Sequence edits to a minibinder against rubrerythrin

The target is rubrerythrin from a candidate division TA06 bacterium, possibly one domain of the full protein. Rubrerythrins are iron-containing proteins associated with defence against peroxide.

Target sequence: MYGKGAAVAEDSRNILEWLKVALDFENEGLLFYTKAASESSNVLSRRLFRTLAGQEIDHAKKIEEIYGLVEGGKELPPPEKLKKIGAHVDVEKDIEEFFGATDRESLRKDIGNVEAMEVALEIEKKSFNLYSERLKDATNASEKGFLKALRDEEKKHIDALDNVYYYLTDPEMWFASDESRVWNWMGT

Starting design, a 68-residue minibinder: QKPLTEEEKFRLKRILGSHAYDVLEEMEERGEPVSMDELARRFAERVGDPELANRFLESLYAGALNRQ

A model of the two together, with the target as the first chain:
């Protein structure tokens, strides 16, 4: 009897405010990656940043979709329909395929702006933490599914950045470690 | 310079998302390098106010760097 409509209205406002923050993070990442790709001479770095930019677009579009549903008072899709965030290209698979299709001399040519990868890693860790912290307080099953999907994608971004950074900056150690297996670790 | 209003920011974010995807996909199909200048140019055309569009992009990029 008490307050169910009021509790729903307060929850809706809370998530809408959070989604605006999440959209800021994704759009900021999109612009950073587009600029980093534009400024990178190394083909592996450029491919990685371009792929990350595309996935930030997919994340932003999904956040806008969820925003519109909540704002309109509509139910979210069931959590199983939120497992995959729009992306047709898995970043790890994309980079593995590019690495395998590109001659090794080209992969290591013109290595210069690896500092952008260091900044990118911090951006991705902040995004990962954003989704992880919201997930702690989430009670709606569809919201949990949505948050887990985004968090897991940010983890894949971190892993891809770490692996490419390691390959470009320390290839001998890269070959000597389990983490040196970007194309093998990323699978098929 | 005047700060962007929250309404201006929200509108510009939605425009950016719709155009960034198209620009990046077209460049990939043509085999062209990613061009921040082309993205910025097409975004400014859609916004219809190049100064506002450029201020937004600069603010957004600065925000990315300052989240750390």
């Amino acid at each position: 009897m008490y307050g169910k409509g009021a509790a729903v209205a307060e929850d809706s406002r809370n998530i809408l405010e959070w989604l605006k923050v999440a959209l800021d993070f994704e759009n900021e990442g999109l612009l950073f990656y587009t600029k980093a790709a534009s400024e990178s001479s190394n083909v592996l770095s450029r491919r990685l940043f371009r792929t990350l930019a595309g996935q930030e677009i997919d994340h932003a579009k999904k956040i806008e979709e969820i925003y519109g549903l909540v704002e309109g008072g509509k139910e979210l899709p069931p959590p199983e329909k939120l497992k995959k965030i729009g992306a047709h290209v898995d970043v790890e698979k994309d980079i593995e395929e590019f690495f395998g299709a590109t001659d090794r001399e080209s992969l290591r040519k013109d290595i210069g702006n690896v500092e952008a990868m260091e900044v990118a890693l911090e951006i991705e860790k902040k995004s990962f933490n954003l989704y992880s912290e919201r997930l702690k307080d989430a009670t709606n099953a569809s919201e949990k599914g949505f948050l887990k999907a985004l968090r897991d994608e940010e983890k894949k971004h971190i892993d891809a950045l770490d692996n490419v950074y390691y390959y470009l900056t320390d290839p001998e150690m890269w070959f000597a470690s389990d983490e040196s297996r970007v194309w093998n670790w990323m699978g098929t | 310079q005047k700060p962007l209003t929250e309404e201006e920011k929200f509108r510009l974010k939605r425009i950016l998302g719709s155009h960034a995807y198209d620009v990046l996909e077209e460049m990939e199909e043509r085999g062209e390098p990613v061009s921040m200048d082309e993205l910025a140019r097409r975004f400014a055309e859609r916004v219809g106010d190049p100064e506002l569009a450029n201020r937004f992009l600069e603010s957004l990029y600065a925000g990315a760097l300052n989240r750390q």

The structures are computed models, and each variant is judged by how its modelled interface rates; nothing here is measured.

The binder's three helices lie against a largely helical face of the target. The site has a greasy centre made by target residues Leu23, Leu30, Leu31, Phe32, Ile57 and Tyr67. Charged residues surround it: Asp24, Glu28, Glu64 and Glu71 are acidic, while Lys20, Lys35, Arg50 and Lys126 are basic. In the starting design, helix 1 of the binder places Phe10 on Leu23 and Tyr67, and Lys13 forms a salt bridge with Asp24. Helix 2 sets Met36 against Leu31, Thr34 and Lys35. Helix 3 covers Leu31 and Phe32 with Leu57, Leu60, Tyr61 and Leu65, and just beyond it Arg67 pairs with the target's Glu28. Each variant below is compared with the template, the best design so far.

1. Ala64Tyr, on helix 3 of the binder, makes the modelled interaction weaker, and the template stays as it is. Ala64 is a small residue resting against the target's Glu28. With Tyr64 the prediction no longer settles on a reliable placement, so no new contacts can be read. The likely problem is size: a bulky aromatic ring replaces a single methyl group where the modelled surfaces already meet.

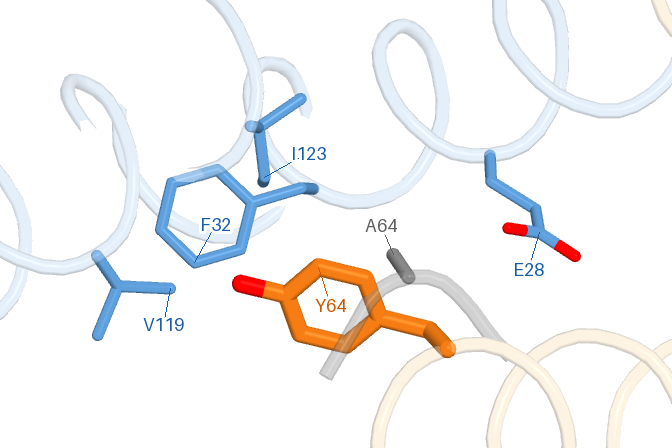
Close-up of Ala64Tyr, with the old side chain in gray, the new one in orange and target residues, including Glu28, Phe32, Val119 and Ile123, in blue. The close-ups each come from a single predicted structure, whose polar contacts are dashed; the text goes by what most predictions agree on, which may be fewer bonds.

2. With Val34Thr, in the loop before helix 2, the modelled interaction gets weaker, and the edit is not kept. Val34 packs against the target's Ala37 and the side chain of Arg50. Thr34 has nearly the same size but carries a hydroxyl group, and its variant has no dependable predicted pose. A polar group in place of a greasy one may suit this contact poorly, though the model shows no new contacts to confirm it.

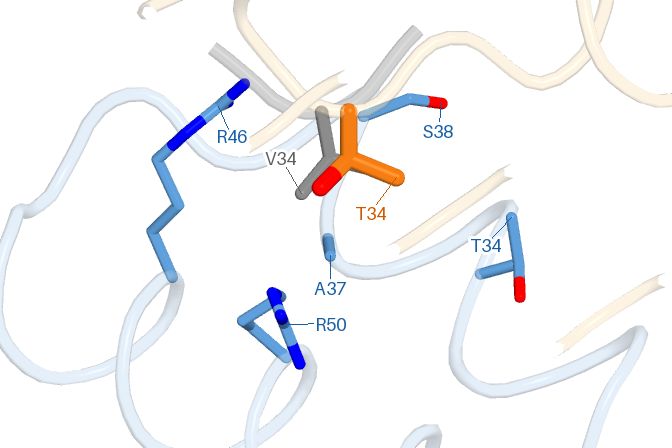
Close-up of Val34Thr with target residues Thr34, Ala37, Ser38, Arg46 and Arg50.

3. Tyr21Arg on helix 1 and Leu60Tyr on helix 3 are made together, and the modelled interaction gets much stronger; both edits enter the template. Tyr21 packs only on the target's Ile57. Arg21 keeps that contact, adds packing on Leu30 and Ala60, hydrogen-bonds to Asn27 and forms a salt bridge with Glu64. Leu60 touches Asn27, Glu28 and Leu31; Tyr60 keeps all three and adds packing and a hydrogen bond to Asp24. Some packing by the binder's Leu16 and Ala20 is lost. A positive charge facing Glu64 is a plausible benefit, but the pair does not show how much each edit contributes.

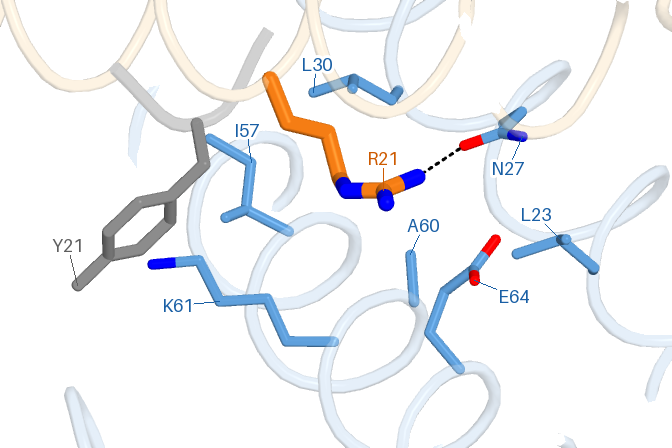
Close-up of Tyr21Arg, the old binder laid onto the new pose, with target residues Leu23, Asn27, Leu30, Ile57, Ala60, Lys61 and Glu64.

4. The next variant combines Arg14Ala on helix 1 with Asn66Gln near the end of helix 3. The modelled interaction gets much weaker, and the template is unchanged. In the template, Arg14 packs on the target's Tyr67 and forms a salt bridge with Glu71, whereas Asn66 only grazes Lys126. Neither new residue has a trustworthy modelled position. Ala14 removes both length and positive charge beside an acidic residue, which may matter, but this pair cannot assign the loss to either edit.

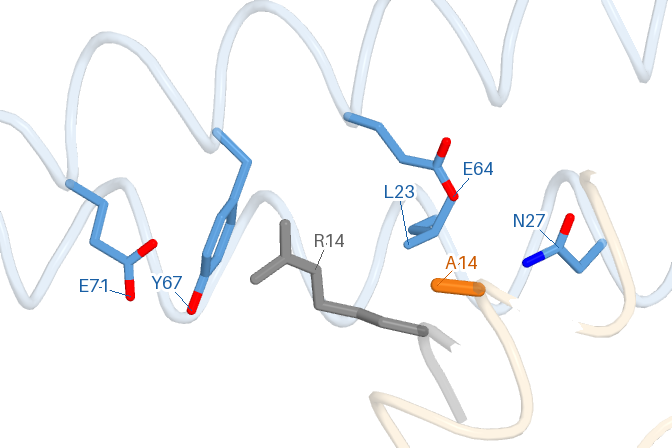
Close-up of Arg14Ala with target residues Leu23, Asn27, Glu64, Tyr67 and Glu71.

5. Arg14Tyr, tested alone, leaves the modelled interaction much weaker, and Arg14 remains in the template. The original side chain lies on Tyr67 and pairs with Glu71. Tyrosine could in principle stack on an aromatic neighbour, but it has no positive charge to offer Glu71, a likely part of the cost. The predicted pose is too uncertain to show where Tyr14 goes.

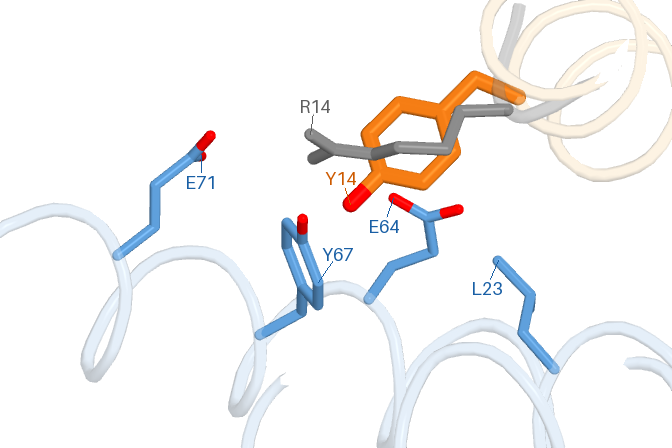
Close-up of Arg14Tyr, the variant laid onto the earlier design's pose, with target residues Leu23, Glu64, Tyr67 and Glu71.

6. Arg14Lys is the mildest change at this position, since it preserves the positive charge. The modelled interaction nevertheless gets much weaker, and the edit is dropped. Again the prediction gives no reliable pose, so the fate of the contacts with Tyr67 and Glu71 is unknown. Charge alone does not appear to be enough here; the larger, flatter charged group of arginine may suit a spot that combines an aromatic ring with an acid.

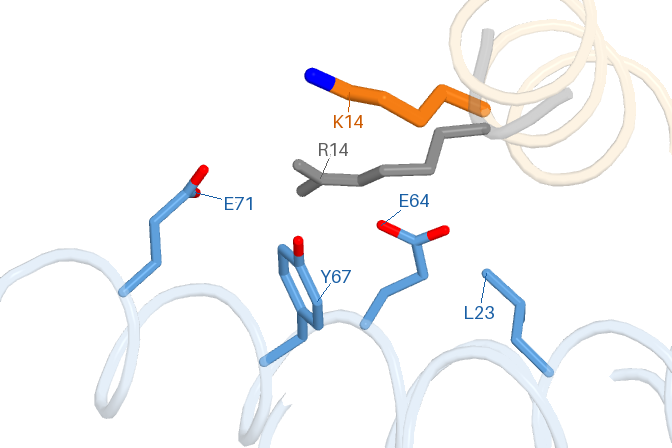
Close-up of Arg14Lys, the variant laid onto the earlier design's pose, with target residues Leu23, Glu64, Tyr67 and Glu71.

7. Val34Ile in the loop and Ala64Ile on helix 3, introduced together, give a weaker modelled interaction, so neither is carried forward. Val34 packs on the target's Thr34, Ala37, Ser38 and Arg50, and Ile34 keeps only Thr34 and Arg50. Ile64 holds on to Glu28 and gains Leu31. Elsewhere, the binder's Ala20, Leu24 and Tyr61 gain packing while Arg14 loses Tyr67. The added bulk may disturb the fit, but the contacts are mixed and the two edits cannot be separated.

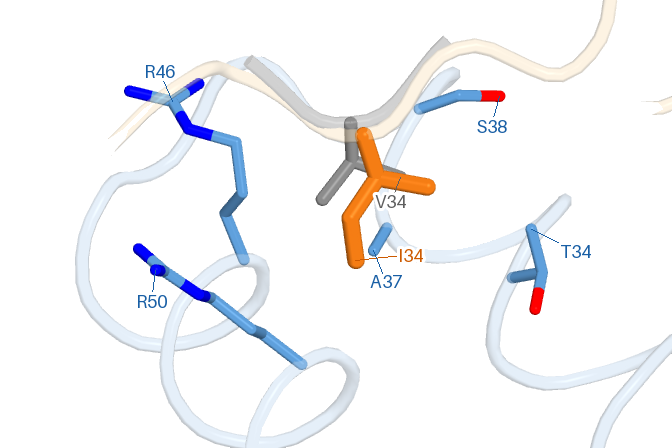
Close-up of Val34Ile with target residues Thr34, Ala37, Ser38, Arg46 and Arg50.

8. Tyr60His on helix 3 is paired with Arg67Met in the loop that follows. The modelled interaction gets much weaker, and the template keeps Tyr60 and Arg67. His60 only grazes Asp24, where Tyr60 hydrogen-bonds to it and also packs on Asn27, Glu28 and Leu31. Arg67 has a salt bridge with the target's Glu28, a hydrogen bond to Ser127 and packing on Phe25 and Lys126; Met67 merely packs on Lys35. The whole pose shifts. Methionine cannot replace a charge-based contact, which probably contributes, though the blame may be shared.

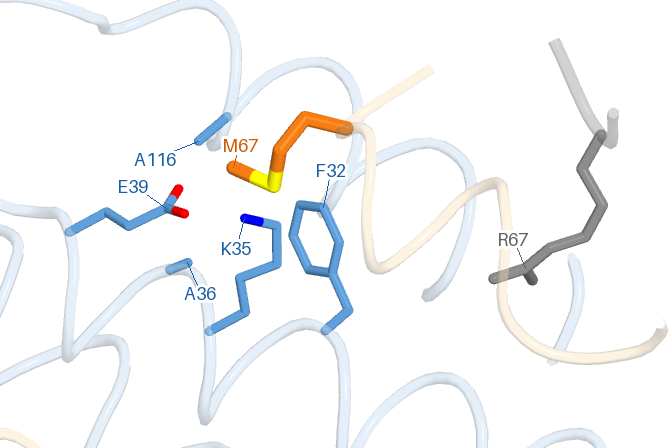
Close-up of Arg67Met, the old binder laid onto the new pose, with target residues Phe32, Lys35, Ala36, Glu39 and Ala116.

9. Phe10Arg on helix 1 and Asn66Phe on helix 3 together make the modelled interaction much weaker, and both are set aside. Phe10 sits on the target's Lys20, Leu23 and Tyr67, while Asn66 has only slight contact with Lys126. The variant has no pose firm enough to interpret. Arg10 would exchange a greasy ring for a positive charge close to Lys20, an unpromising swap, but the effect of Phe66 is not isolated.

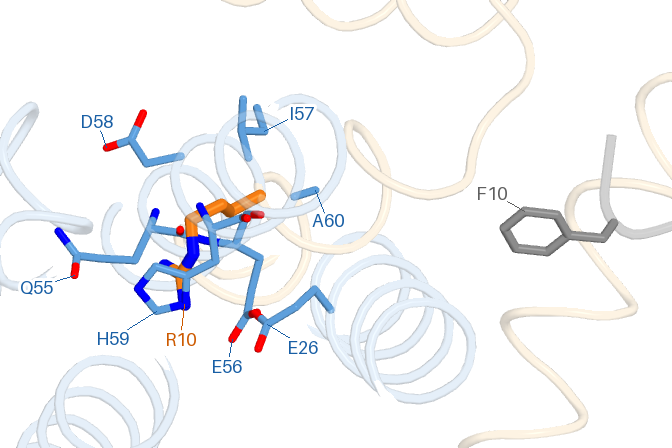
Close-up of Phe10Arg, the variant laid onto the earlier design's pose, with target residues Glu26, Gln55, Glu56, Ile57, Asp58, His59 and Ala60.

10. Arg67Lys keeps the positive charge in the loop after helix 3, yet the modelled interaction gets much weaker, and the template retains Arg67. Lys67 makes no lasting contact with the target, so the salt bridge with Glu28 and the links to Phe25, Lys126 and Ser127 all disappear. The pose also shifts, and the binder's Arg21 loses its hydrogen bond to Asn27. Arginine's larger charged group may be better able to serve several neighbours at once.

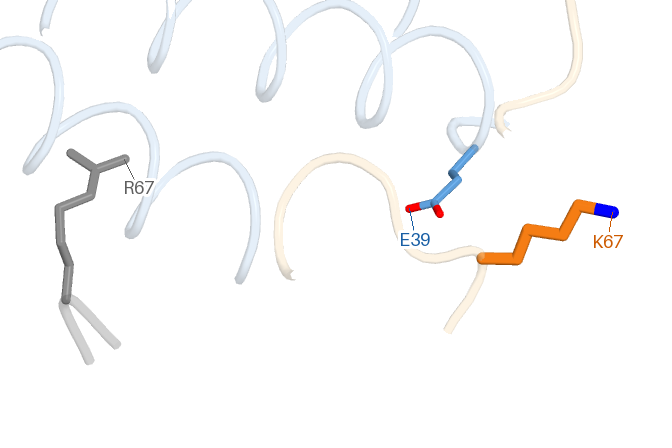
Close-up of Arg67Lys, the old binder laid onto the new pose, with target residue Glu39.

11. Phe10Ser on helix 1 leads to a much weaker modelled interaction, and it is not adopted. This single edit removes the aromatic ring that covers Leu23 and Tyr67 and rests on Lys20. No convincing pose is predicted for the variant. Serine is small and polar, so it probably leaves this greasy patch uncovered.

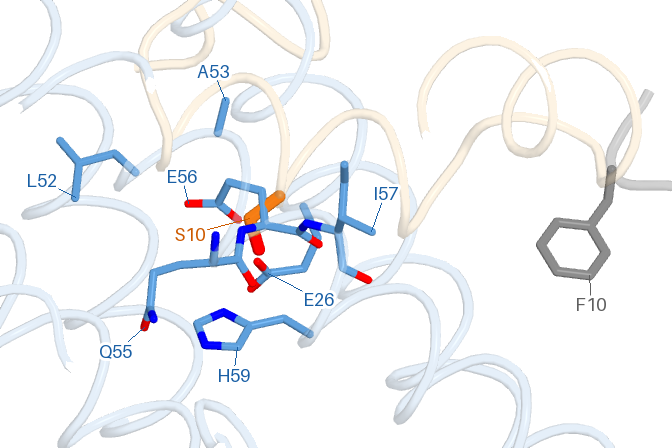
Close-up of Phe10Ser, the variant laid onto the earlier design's pose, with target residues Glu26, Leu52, Ala53, Gln55, Glu56, Ile57 and His59.

12. Phe10Met on helix 1 comes with Leu57Thr on helix 3, and the modelled interaction gets much weaker; the template is retained. Met10 does not hold the contacts of Phe10, and Thr57 loses the packing of Leu57 on the target's Leu31. The binder's Arg14, Tyr60 and Gln68 each lose a contact as well. Two greasy contacts are missing, a reasonable source of the loss, but the variant does not reveal which matters more.

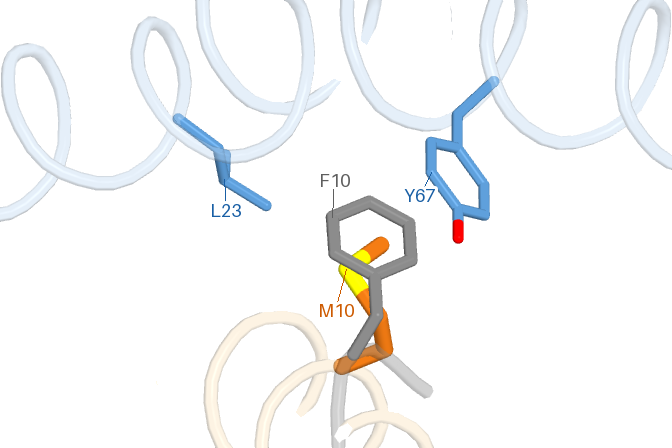
Close-up of Phe10Met, the old binder laid onto the new pose, with target residues Leu23 and Tyr67.

13. Arg11Gln, on helix 1, makes the modelled interaction stronger, and Gln11 joins the template. Arg11 has no lasting contact with the target, and Gln11 only brushes Tyr67 and Glu71. Contacts this slight do not explain the gain, so its cause remains open.

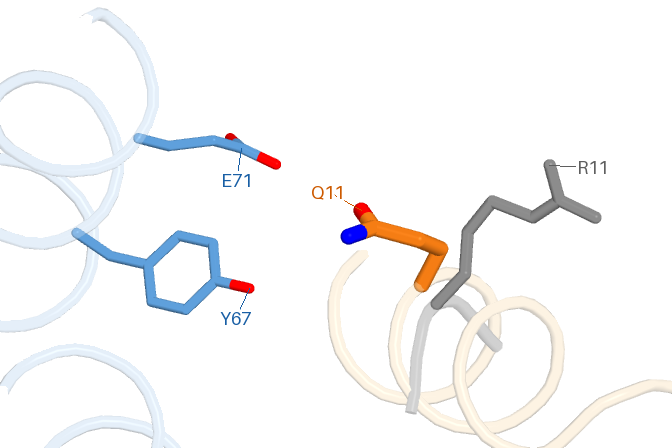
Close-up of Arg11Gln with target residues Tyr67 and Glu71.

14. Tyr60Ala on helix 3 gives a much stronger modelled interaction and is carried forward. Tyr60 hydrogen-bonds to Asp24 and packs on Asp24, Asn27, Glu28 and Leu31; Ala60 keeps only Glu28 and Leu31. Gains appear elsewhere: the binder's Glu28 hydrogen-bonds to His88, Met36 packs on Leu31, and the Arg67 side chain hydrogen-bonds to the backbone of Ile123. The smaller residue may let the surrounding surfaces settle better, which would outweigh its own lost contacts.

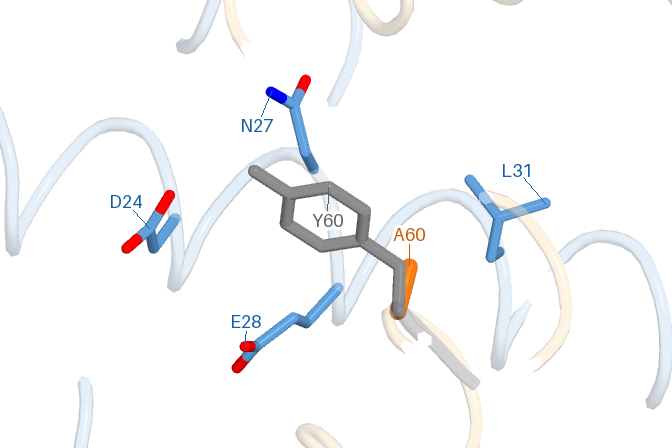
Close-up of Tyr60Ala with target residues Asp24, Asn27, Glu28 and Leu31.

15. For Val34Leu, in the loop before helix 2, the modelled interaction is essentially unchanged, and Val34 stays. Leu34 still packs on Ala37 and Arg50 but loses the target's Thr34. The binder's Arg14 also loses its salt bridge with Glu64, and Arg67 loses contacts with Ile123 and Lys126. Leucine is greasy like valine, which may be why the swap is tolerated despite these losses.

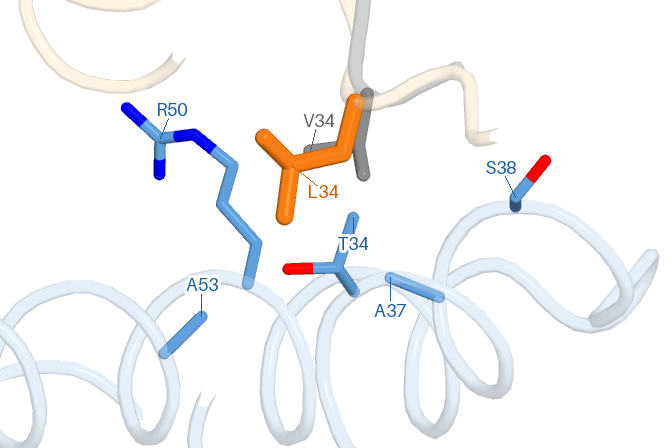
Close-up of Val34Leu with target residues Thr34, Ala37, Ser38, Arg50 and Ala53.

16. Val34Ile, now made alone, leaves the modelled interaction about level with the template, which is kept. Ile34 packs on Thr34 and Ala37 but not Arg50, and two hydrogen bonds from the binder's Arg67, to Ile123 and Ser127, are lost. The side chain stays greasy and only slightly larger, consistent with so little overall change.

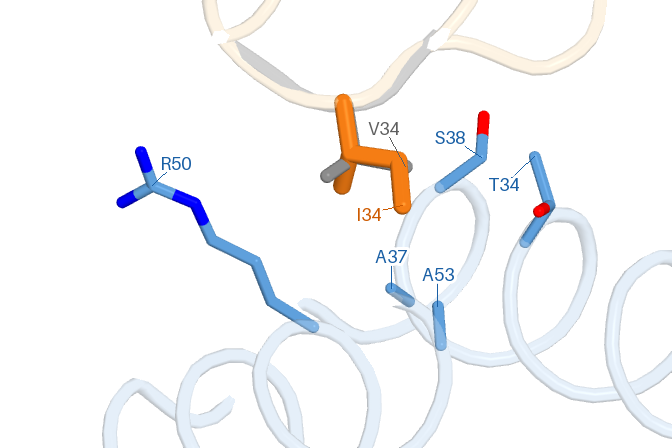
Close-up of Val34Ile with target residues Thr34, Ala37, Ser38, Arg50 and Ala53.

17. Tyr61Glu, on helix 3, makes the modelled interaction weaker, so Tyr61 remains. Tyr61 packs on both Phe32 and Lys35. Glu61 gains a salt bridge with Lys35 but loses Phe32, and the binder's Met36 and Ala60 no longer pack on Leu31. The new charge pairing apparently does not make up for an aromatic ring lost from a greasy patch.

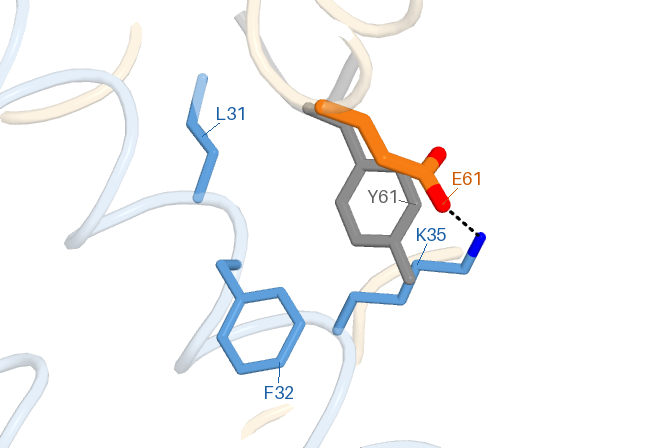
Close-up of Tyr61Glu with target residues Leu31, Phe32 and Lys35.

The best design is therefore the template from paragraph 14. It differs from the start by Arg11Gln, Tyr21Arg and Leu60Ala, and its modelled interaction is much stronger.

Final design: QKPLTEEEKFQLKRILGSHARDVLEEMEERGEPVSMDELARRFAERVGDPELANRFLESAYAGALNRQ

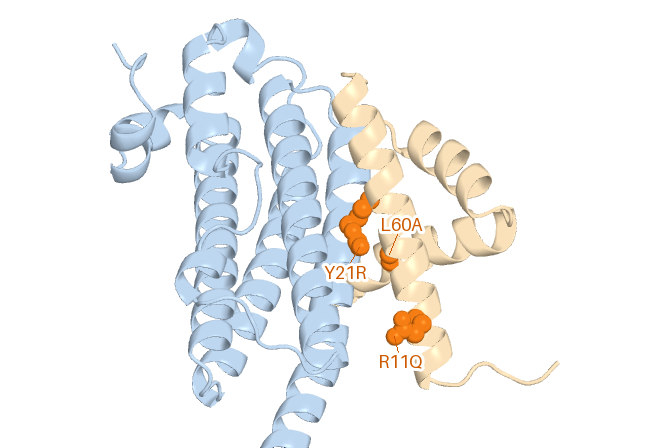
The whole final complex, with the target in pale blue, the binder in pale orange and the side chains that differ from the start as orange spheres.

What this target wants from a binder, as far as the predictions go, is a greasy core framed by well-placed arginines. At position 10 they favor phenylalanine, which covers Leu23 and Tyr67: serine alone is much worse, and arginine and methionine also fail, though each was paired with another edit. Tyr61 is preferred over glutamate for its packing on Phe32. Leu57 covers Leu31, but its replacement was tested only alongside a change at Phe10.

Arg14 and Arg67 look hardest to replace. Arg14 serves Tyr67 and the acids Glu64 and Glu71; Arg67 reaches the target's Glu28, Phe25 and the segment from Ile123 to Ser127. Lysine is much worse at either position, so a positive charge by itself is not sufficient. Arg21 also meets Glu64, but it arrived together with Tyr60, and its separate value is unknown.

Small or modest side chains are favored where helix 3 comes close to the target. Alanine at position 60 is much better than tyrosine, although it was never compared directly with the original leucine. At position 64, tyrosine is worse than alanine; isoleucine was tried only with Val34Ile. Position 34 accepts valine, leucine or isoleucine about equally in the later template, while threonine was worse in the starting design. Gln11 helps for reasons the contacts do not show.

The predictions therefore favor keeping the aromatic and greasy contacts, keeping arginine opposite the acidic residues, and avoiding both polar replacements in the core and bulky ones at position 64.